Student: What surface does this minibinder cover on its target, a NIPSNAP domain-containing protein from Roseobacteraceae?

Target: MITCFLKYEIDPAKVADFEIYAKAWIHNINCMGGTHHGYWLPSEGPSDLAWCAFSFPSLADYETYRVEMETDPGCIAAYDHSERTKCIRRWDRHFTRPVLTGESPADLGLM

Starting binder: SSKKDEAFRKRLIENPSLFVLALQLVISAAETDDPEMRELAKEILKTLANAGENPEEAAKEAARLMRELAKLIAERRGYKFPQ

Tutor: Mostly helices, around target residues 20–31 and 62–84, while the binder's tail reaches strand residues including Y8, Y39 and W91. All structures and changes in binding here are computed, not measured. Mutations are always in the binder, and the partners they touch are the target's.

Student: What about R11K with Q83D? R11 bonds to H27, N28 and D72; Q83 contacts L6, W25 and F54 amid several hydrogen bonds.

Tutor: The variant ranks lower than the start. K11 keeps most contacts, but D83 loses L6, F54 and some backbone bonds. A shorter, charged residue may suit this aromatic pocket poorly.

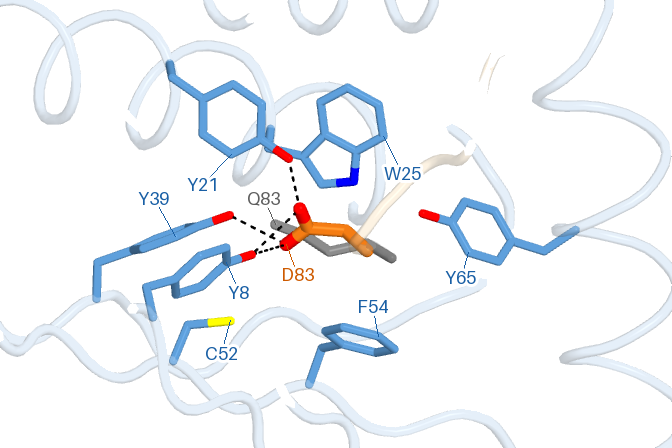
Q83D near target Y8, W25, Y39 and F54, with the old side chain gray, the new orange and target residues blue. Dashes in these pictures mark polar contacts in a single prediction; the text counts only contacts that most of the models share.

Student: And L21F with K71Y? L21 lies against I20, A77, A78 and H81; K71 touches T71.

Tutor: Predicted affinity decreases sharply, and no reliable pose emerges. A ring may be too bulky at 21, though K71Y could contribute.

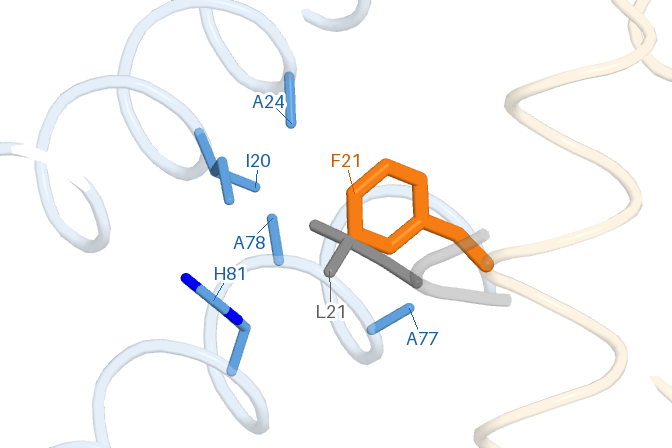
L21F beside target I20, A77, A78 and H81.

Student: L21Y changes the same leucine, alongside M66V, where methionine grazes P73.

Tutor: That is predicted to bind far worse, again without a trustworthy placement. Crowding at 21 would fit both aromatic variants.

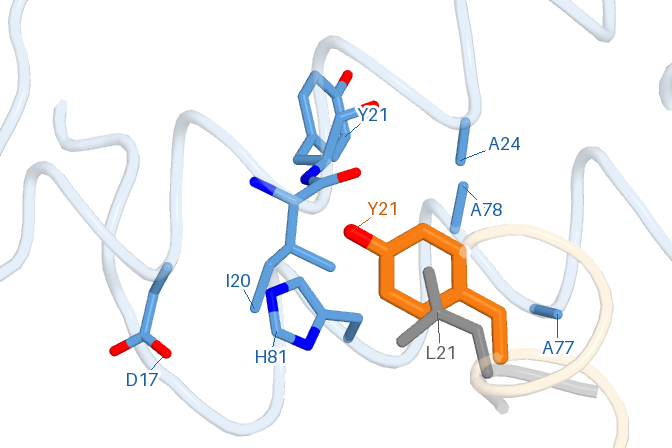
L21Y laid onto the earlier pose, near target I20, A77 and H81.

Student: What if R11K accompanies F81Q? In the tail, F81 contacts W25, M69, C75, I76 and Y79.

Tutor: Affinity is expected to fall, and the pose is uncertain. A polar amide plausibly suits those hydrophobic neighbors badly, but R11K clouds the comparison.

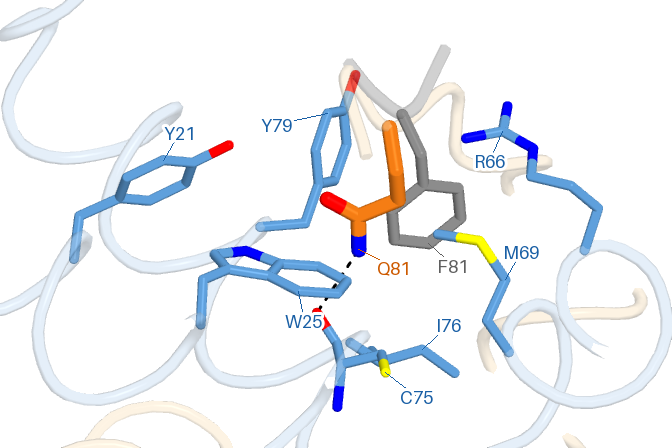
F81Q among target W25, M69, I76 and Y79.

Student: How about F81P with A74K? A74, on helix 4, touches T71.

Tutor: This is predicted to stabilize the complex and becomes the incumbent. K74 forms a salt bridge with E70, and P81 retains W25 and M69. The charge pair may help, or proline may stiffen the tail while keeping it nonpolar.

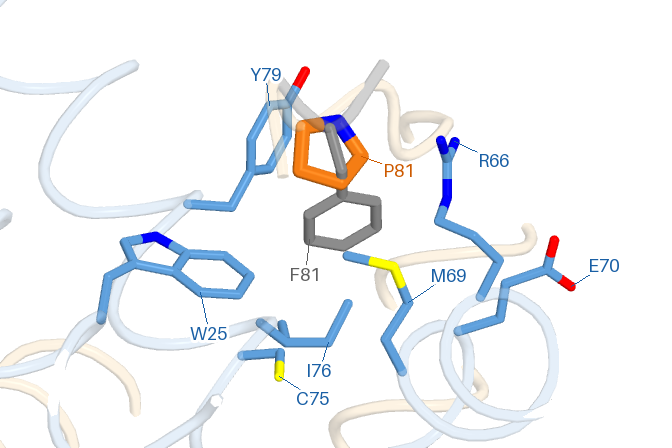
F81P near target W25, M69 and Y79.

Student: Take L18D and L21A. L18 contacts A24 and G74, close to L21's patch.

Tutor: They rank far below the incumbent, with no dependable pose. Removing two leucines and adding a charge probably undermines helix 2's hydrophobic face.

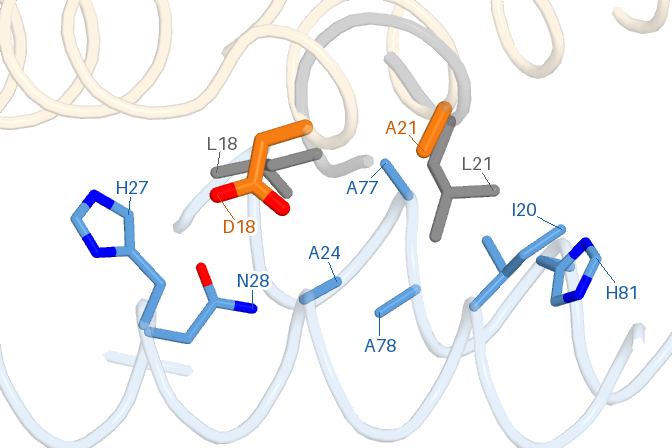
L18D and L21A laid onto the earlier pose, near target A24, A77 and H81.

Student: And K4P with K71E? K4 only brushes E68, and K71 meets T71.

Tutor: The pair is expected to reduce affinity greatly. E71 still touches T71, while P4 has no lasting partner. Proline may disturb helix 1, and both mutations remove positive charge near an acidic stretch of the target.

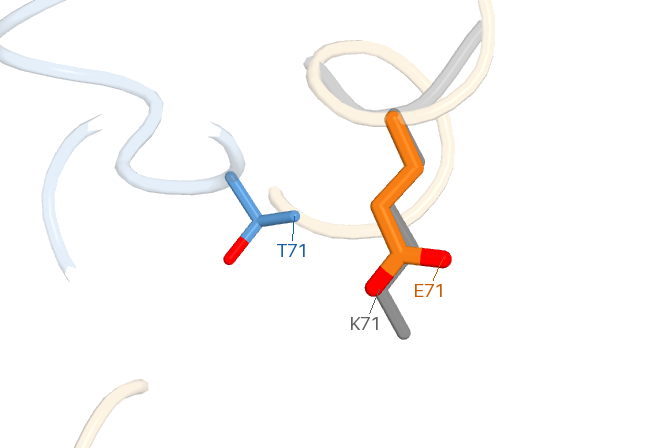
K71E beside target T71.

Student: What of L21M with R67K? Besides L21's hydrophobic contacts, this involves R67's hydrogen bond to the T71 backbone.

Tutor: Predicted binding is much worse, and the binder cannot be placed reliably. Methionine may be too long, or lysine a poor substitute for arginine.

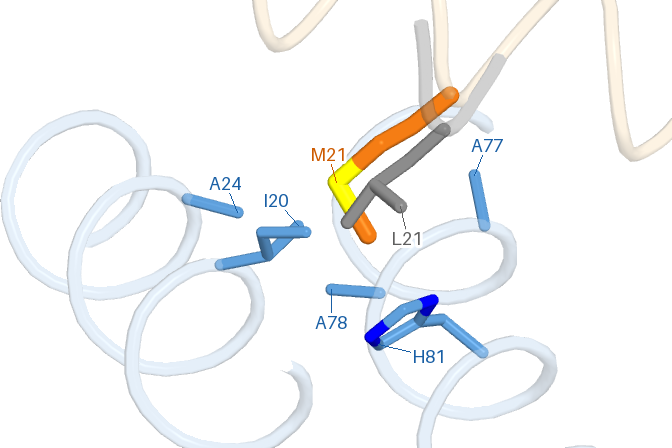
L21M near target I20, A77, A78 and H81.

Student: Consider Y79G and P82G. The binder's Y79 contacts M69, E70, C75, I76 and target Y79; P82 contacts L6, Y8 and W91.

Tutor: The variant ranks lower. G79 merely skims E70, and G82 bonds to R66 through backbone. Two glycines give up hydrophobic contact and probably loosen the tail.

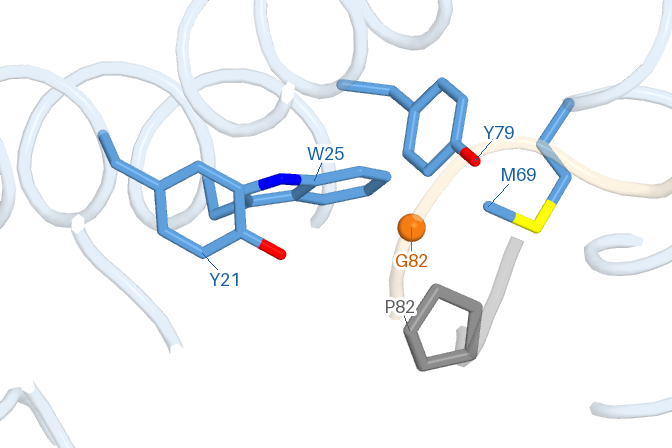
P82G with the old binder laid onto the new pose, near target W25, M69 and Y79.

Student: And P82L at that proline, with R67E at the arginine bonded to T71?

Tutor: They are predicted to destabilize the complex. L82 keeps only W91, and E67 loses the hydrogen bond. Proline's shape may matter, and target E70 and D72 may repel glutamate.

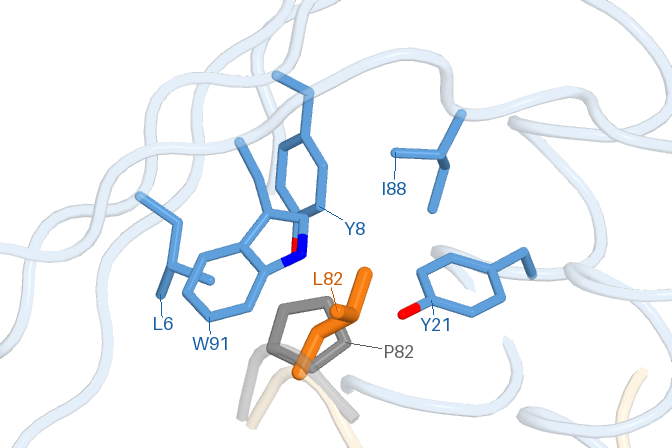
P82L near target L6, Y8 and W91.

Student: How do A70R and I73R fare? Both original residues touch I76, and A70 also touches P73.

Tutor: Predicted affinity drops steeply, leaving no credible pose. Long, charged side chains probably cannot fit this close, nonpolar contact.

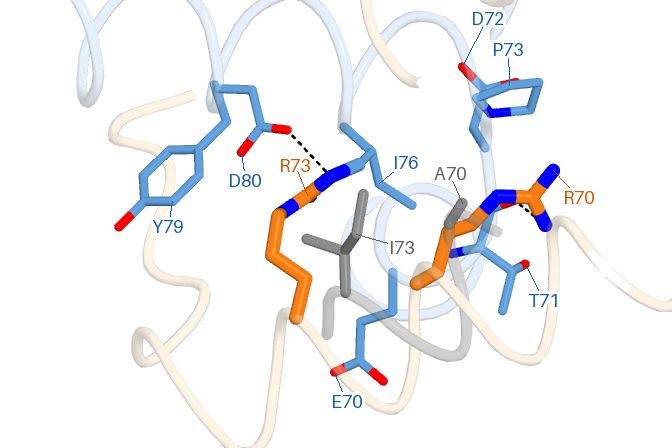
A70R and I73R near target P73 and I76.

Student: What about R11Y and N15Y? R11 has its polar network, while N15 touches H27 and bonds to the K23 backbone.

Tutor: The variant is predicted to bind much worse. Both tyrosines contact only H27. Losing the hydrogen bonds and the D72 salt bridge is a likely cause.

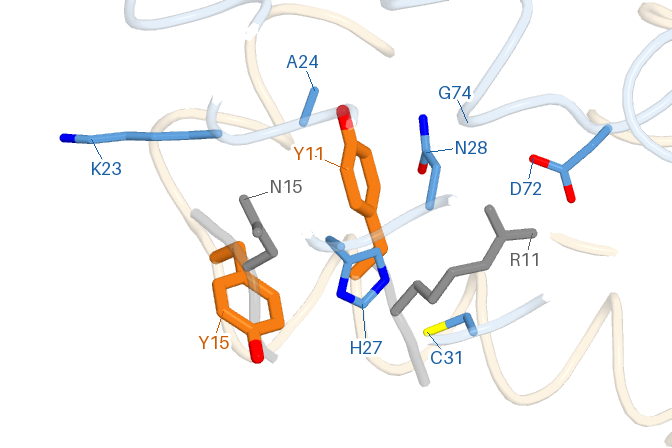
R11Y and N15Y near target K23, H27, N28 and D72.

Student: And L25V with K74S? L25 contacts I76, A77 and D80; K74 pairs with E70.

Tutor: It ranks below the incumbent. V25 no longer reaches I76, and S74 trades the salt bridge for a hydrogen bond to the E70 backbone. Either loss could matter.

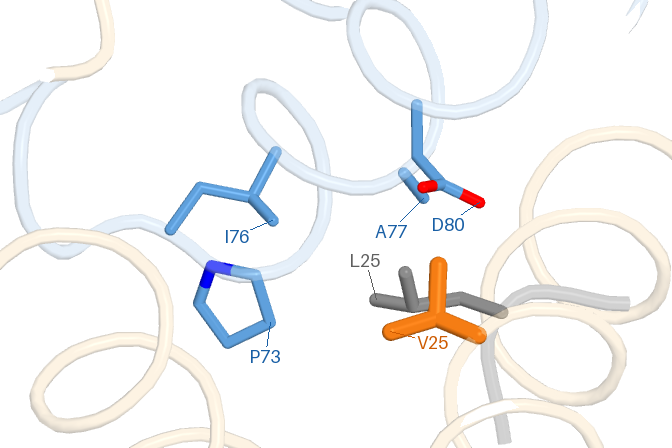
L25V near target I76, A77 and D80.

Student: R67N changes the residue bonded to T71, and P81A the one against W25 and M69. What happens?

Tutor: Predicted affinity is essentially unchanged, so the incumbent stays. N67 touches P73, while A81 contacts W25 and Y79 and bonds to R66 through backbone. Position 81 apparently tolerates small nonpolar residues, though opposing effects could cancel.

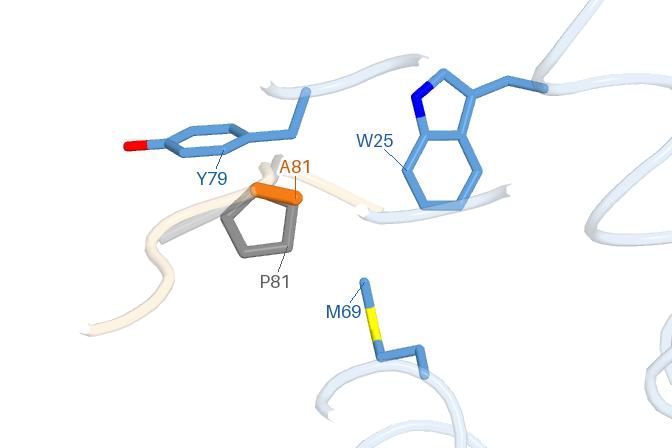
P81A near target W25, M69 and Y79.

Student: How about K4R, where lysine brushes E68, with L18S, where leucine meets A24 and G74?

Tutor: This is expected to reduce affinity. R4 gains a salt bridge with E68, but S18 hardly reaches A24 and H27. The lost hydrophobic contact seems to outweigh the new charge pair.

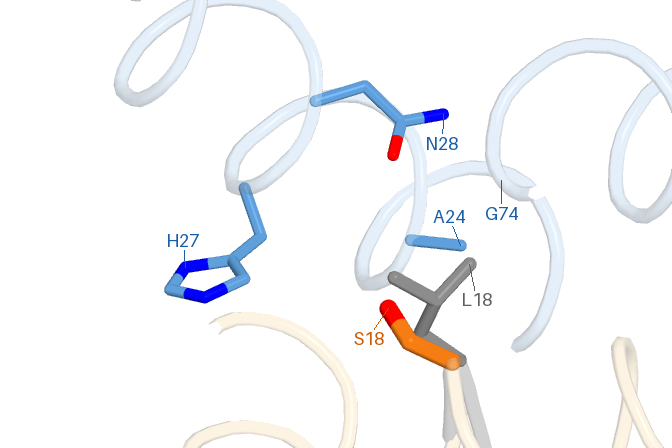
L18S near target A24, H27 and G74.

Student: And S17E with L21V? S17 sits loosely by I20, K23 and A24, and L21 still occupies its patch.

Tutor: Predicted affinity increases, making this the incumbent. E17 forms a salt bridge with K23, V21 retains A77, A78 and H81, and the binder's Q24 gains a hydrogen bond to H81. Compact valine may seat the helix better, but the two effects cannot be separated.

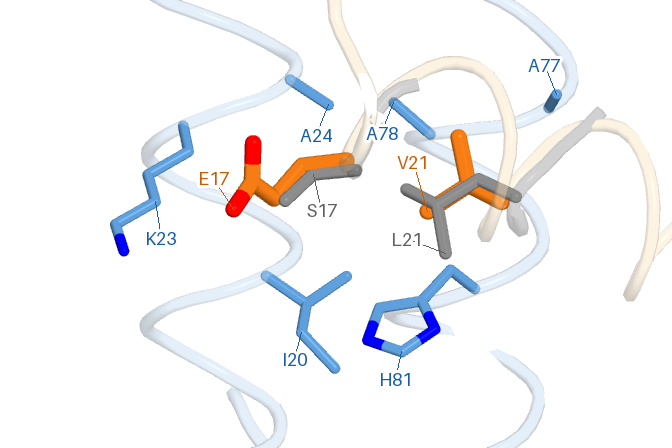
L21V and S17E near target K23, A77, A78 and H81.

Student: What about L12M and L18V? L12 has no consistent partner, and L18 now touches G74.

Tutor: The variant ranks higher and takes over. M12 stays clear of the target, while V18 contacts H27; the binder's E17 bonds to H27 and loses its salt bridge. Valine may improve the fit, although M12 could act through the binder's fold.

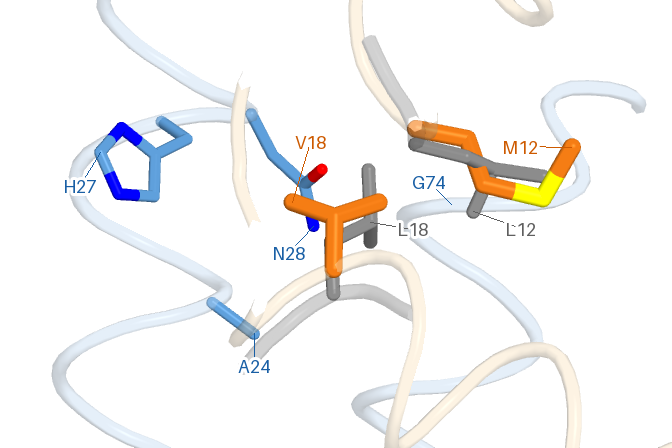
L18V and L12M, with target A24, H27, N28 and G74.

Student: And E17D with K74H? E17 touches K23 and H27, and K74 still pairs with E70.

Tutor: These are expected to enhance affinity, and both are carried forward. D17 touches K23, H74 lies against E70 and T71, and the binder's Y79 gains a hydrogen bond to D80. With a salt bridge and the H27 bond gone, the contacts offer no clear explanation.

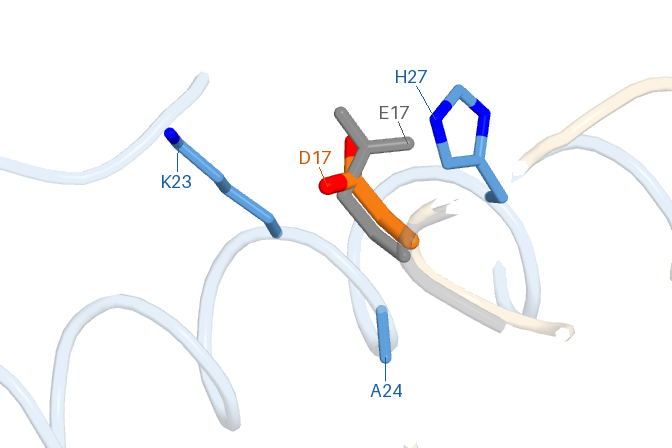
E17D near target K23, A24 and H27.

Student: What about D17E with R67K? D17 touches K23, while R67 contacts P73 and bonds to the T71 backbone.

Tutor: They are predicted to destabilize the complex severely. E17 regains H27, but K67 loses the T71 bond, and the binder's Y79 loses its bond to D80. Since glutamate served in earlier incumbents, lysine is suspect. Yet the R67N variant lost that T71 bond without penalty, so the cause remains uncertain.

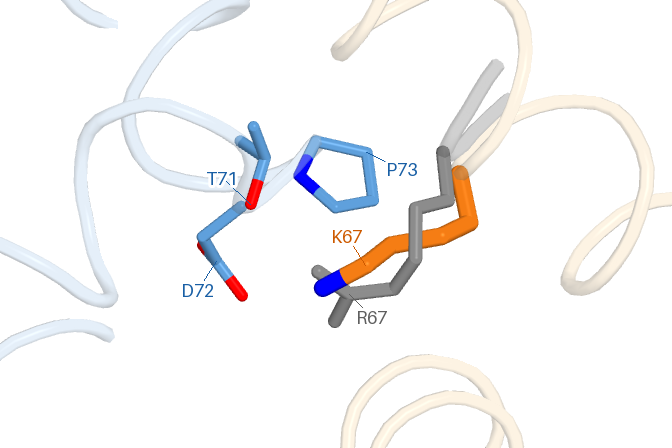
R67K near target T71, D72 and P73.

Student: Which design is best overall?

Tutor: The one carrying L12M, S17D, L18V, L21V, A74H and F81P. It ranks far above the start, with a confidently predicted interface.

Final binder: SSKKDEAFRKRMIENPDVFVVALQLVISAAETDDPEMRELAKEILKTLANAGENPEEAAKEAARLMRELAKLIHERRGYKPPQ

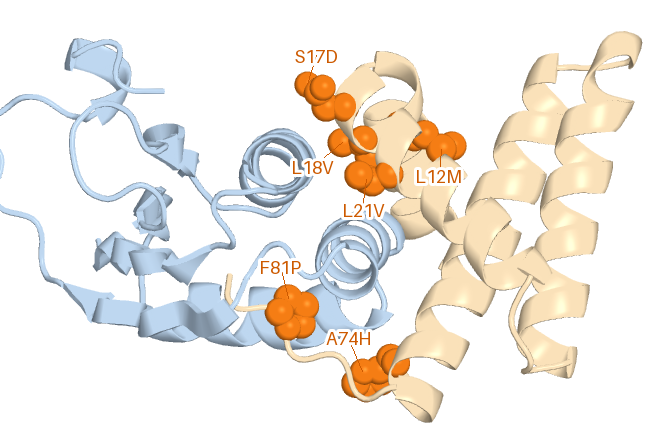
The final complex, with the target pale blue, the binder pale orange and side chains differing from the start as orange spheres.

Student: So what does this target want from a binder?

Tutor: Mutations came in pairs, so single preferences are inferences. The predictions favor compact hydrophobic side chains on helix 2: valine at 18 against target H27, and at 21 against A77, A78 and H81, with leucine kept at 25. Binder R11 and N15 supply polar contacts around target H27, N28 and D72, and an acidic residue at 17 faces K23.

On helix 4, they favor nonpolar A70 and I73 over target P73 and I76, with arginine at 67 and histidine at 74 near T71. In the tail, they favor Y79, a small nonpolar residue at 81, P82 against target W91, and Q83 bonding within the aromatic pocket.

They disfavor aromatic or long side chains at 21, polar ones at 18, tyrosines at 11 and 15, arginines at 70 and 73, lysine at 67, glycines in the tail, and added negative charge near the target's acidic stretch.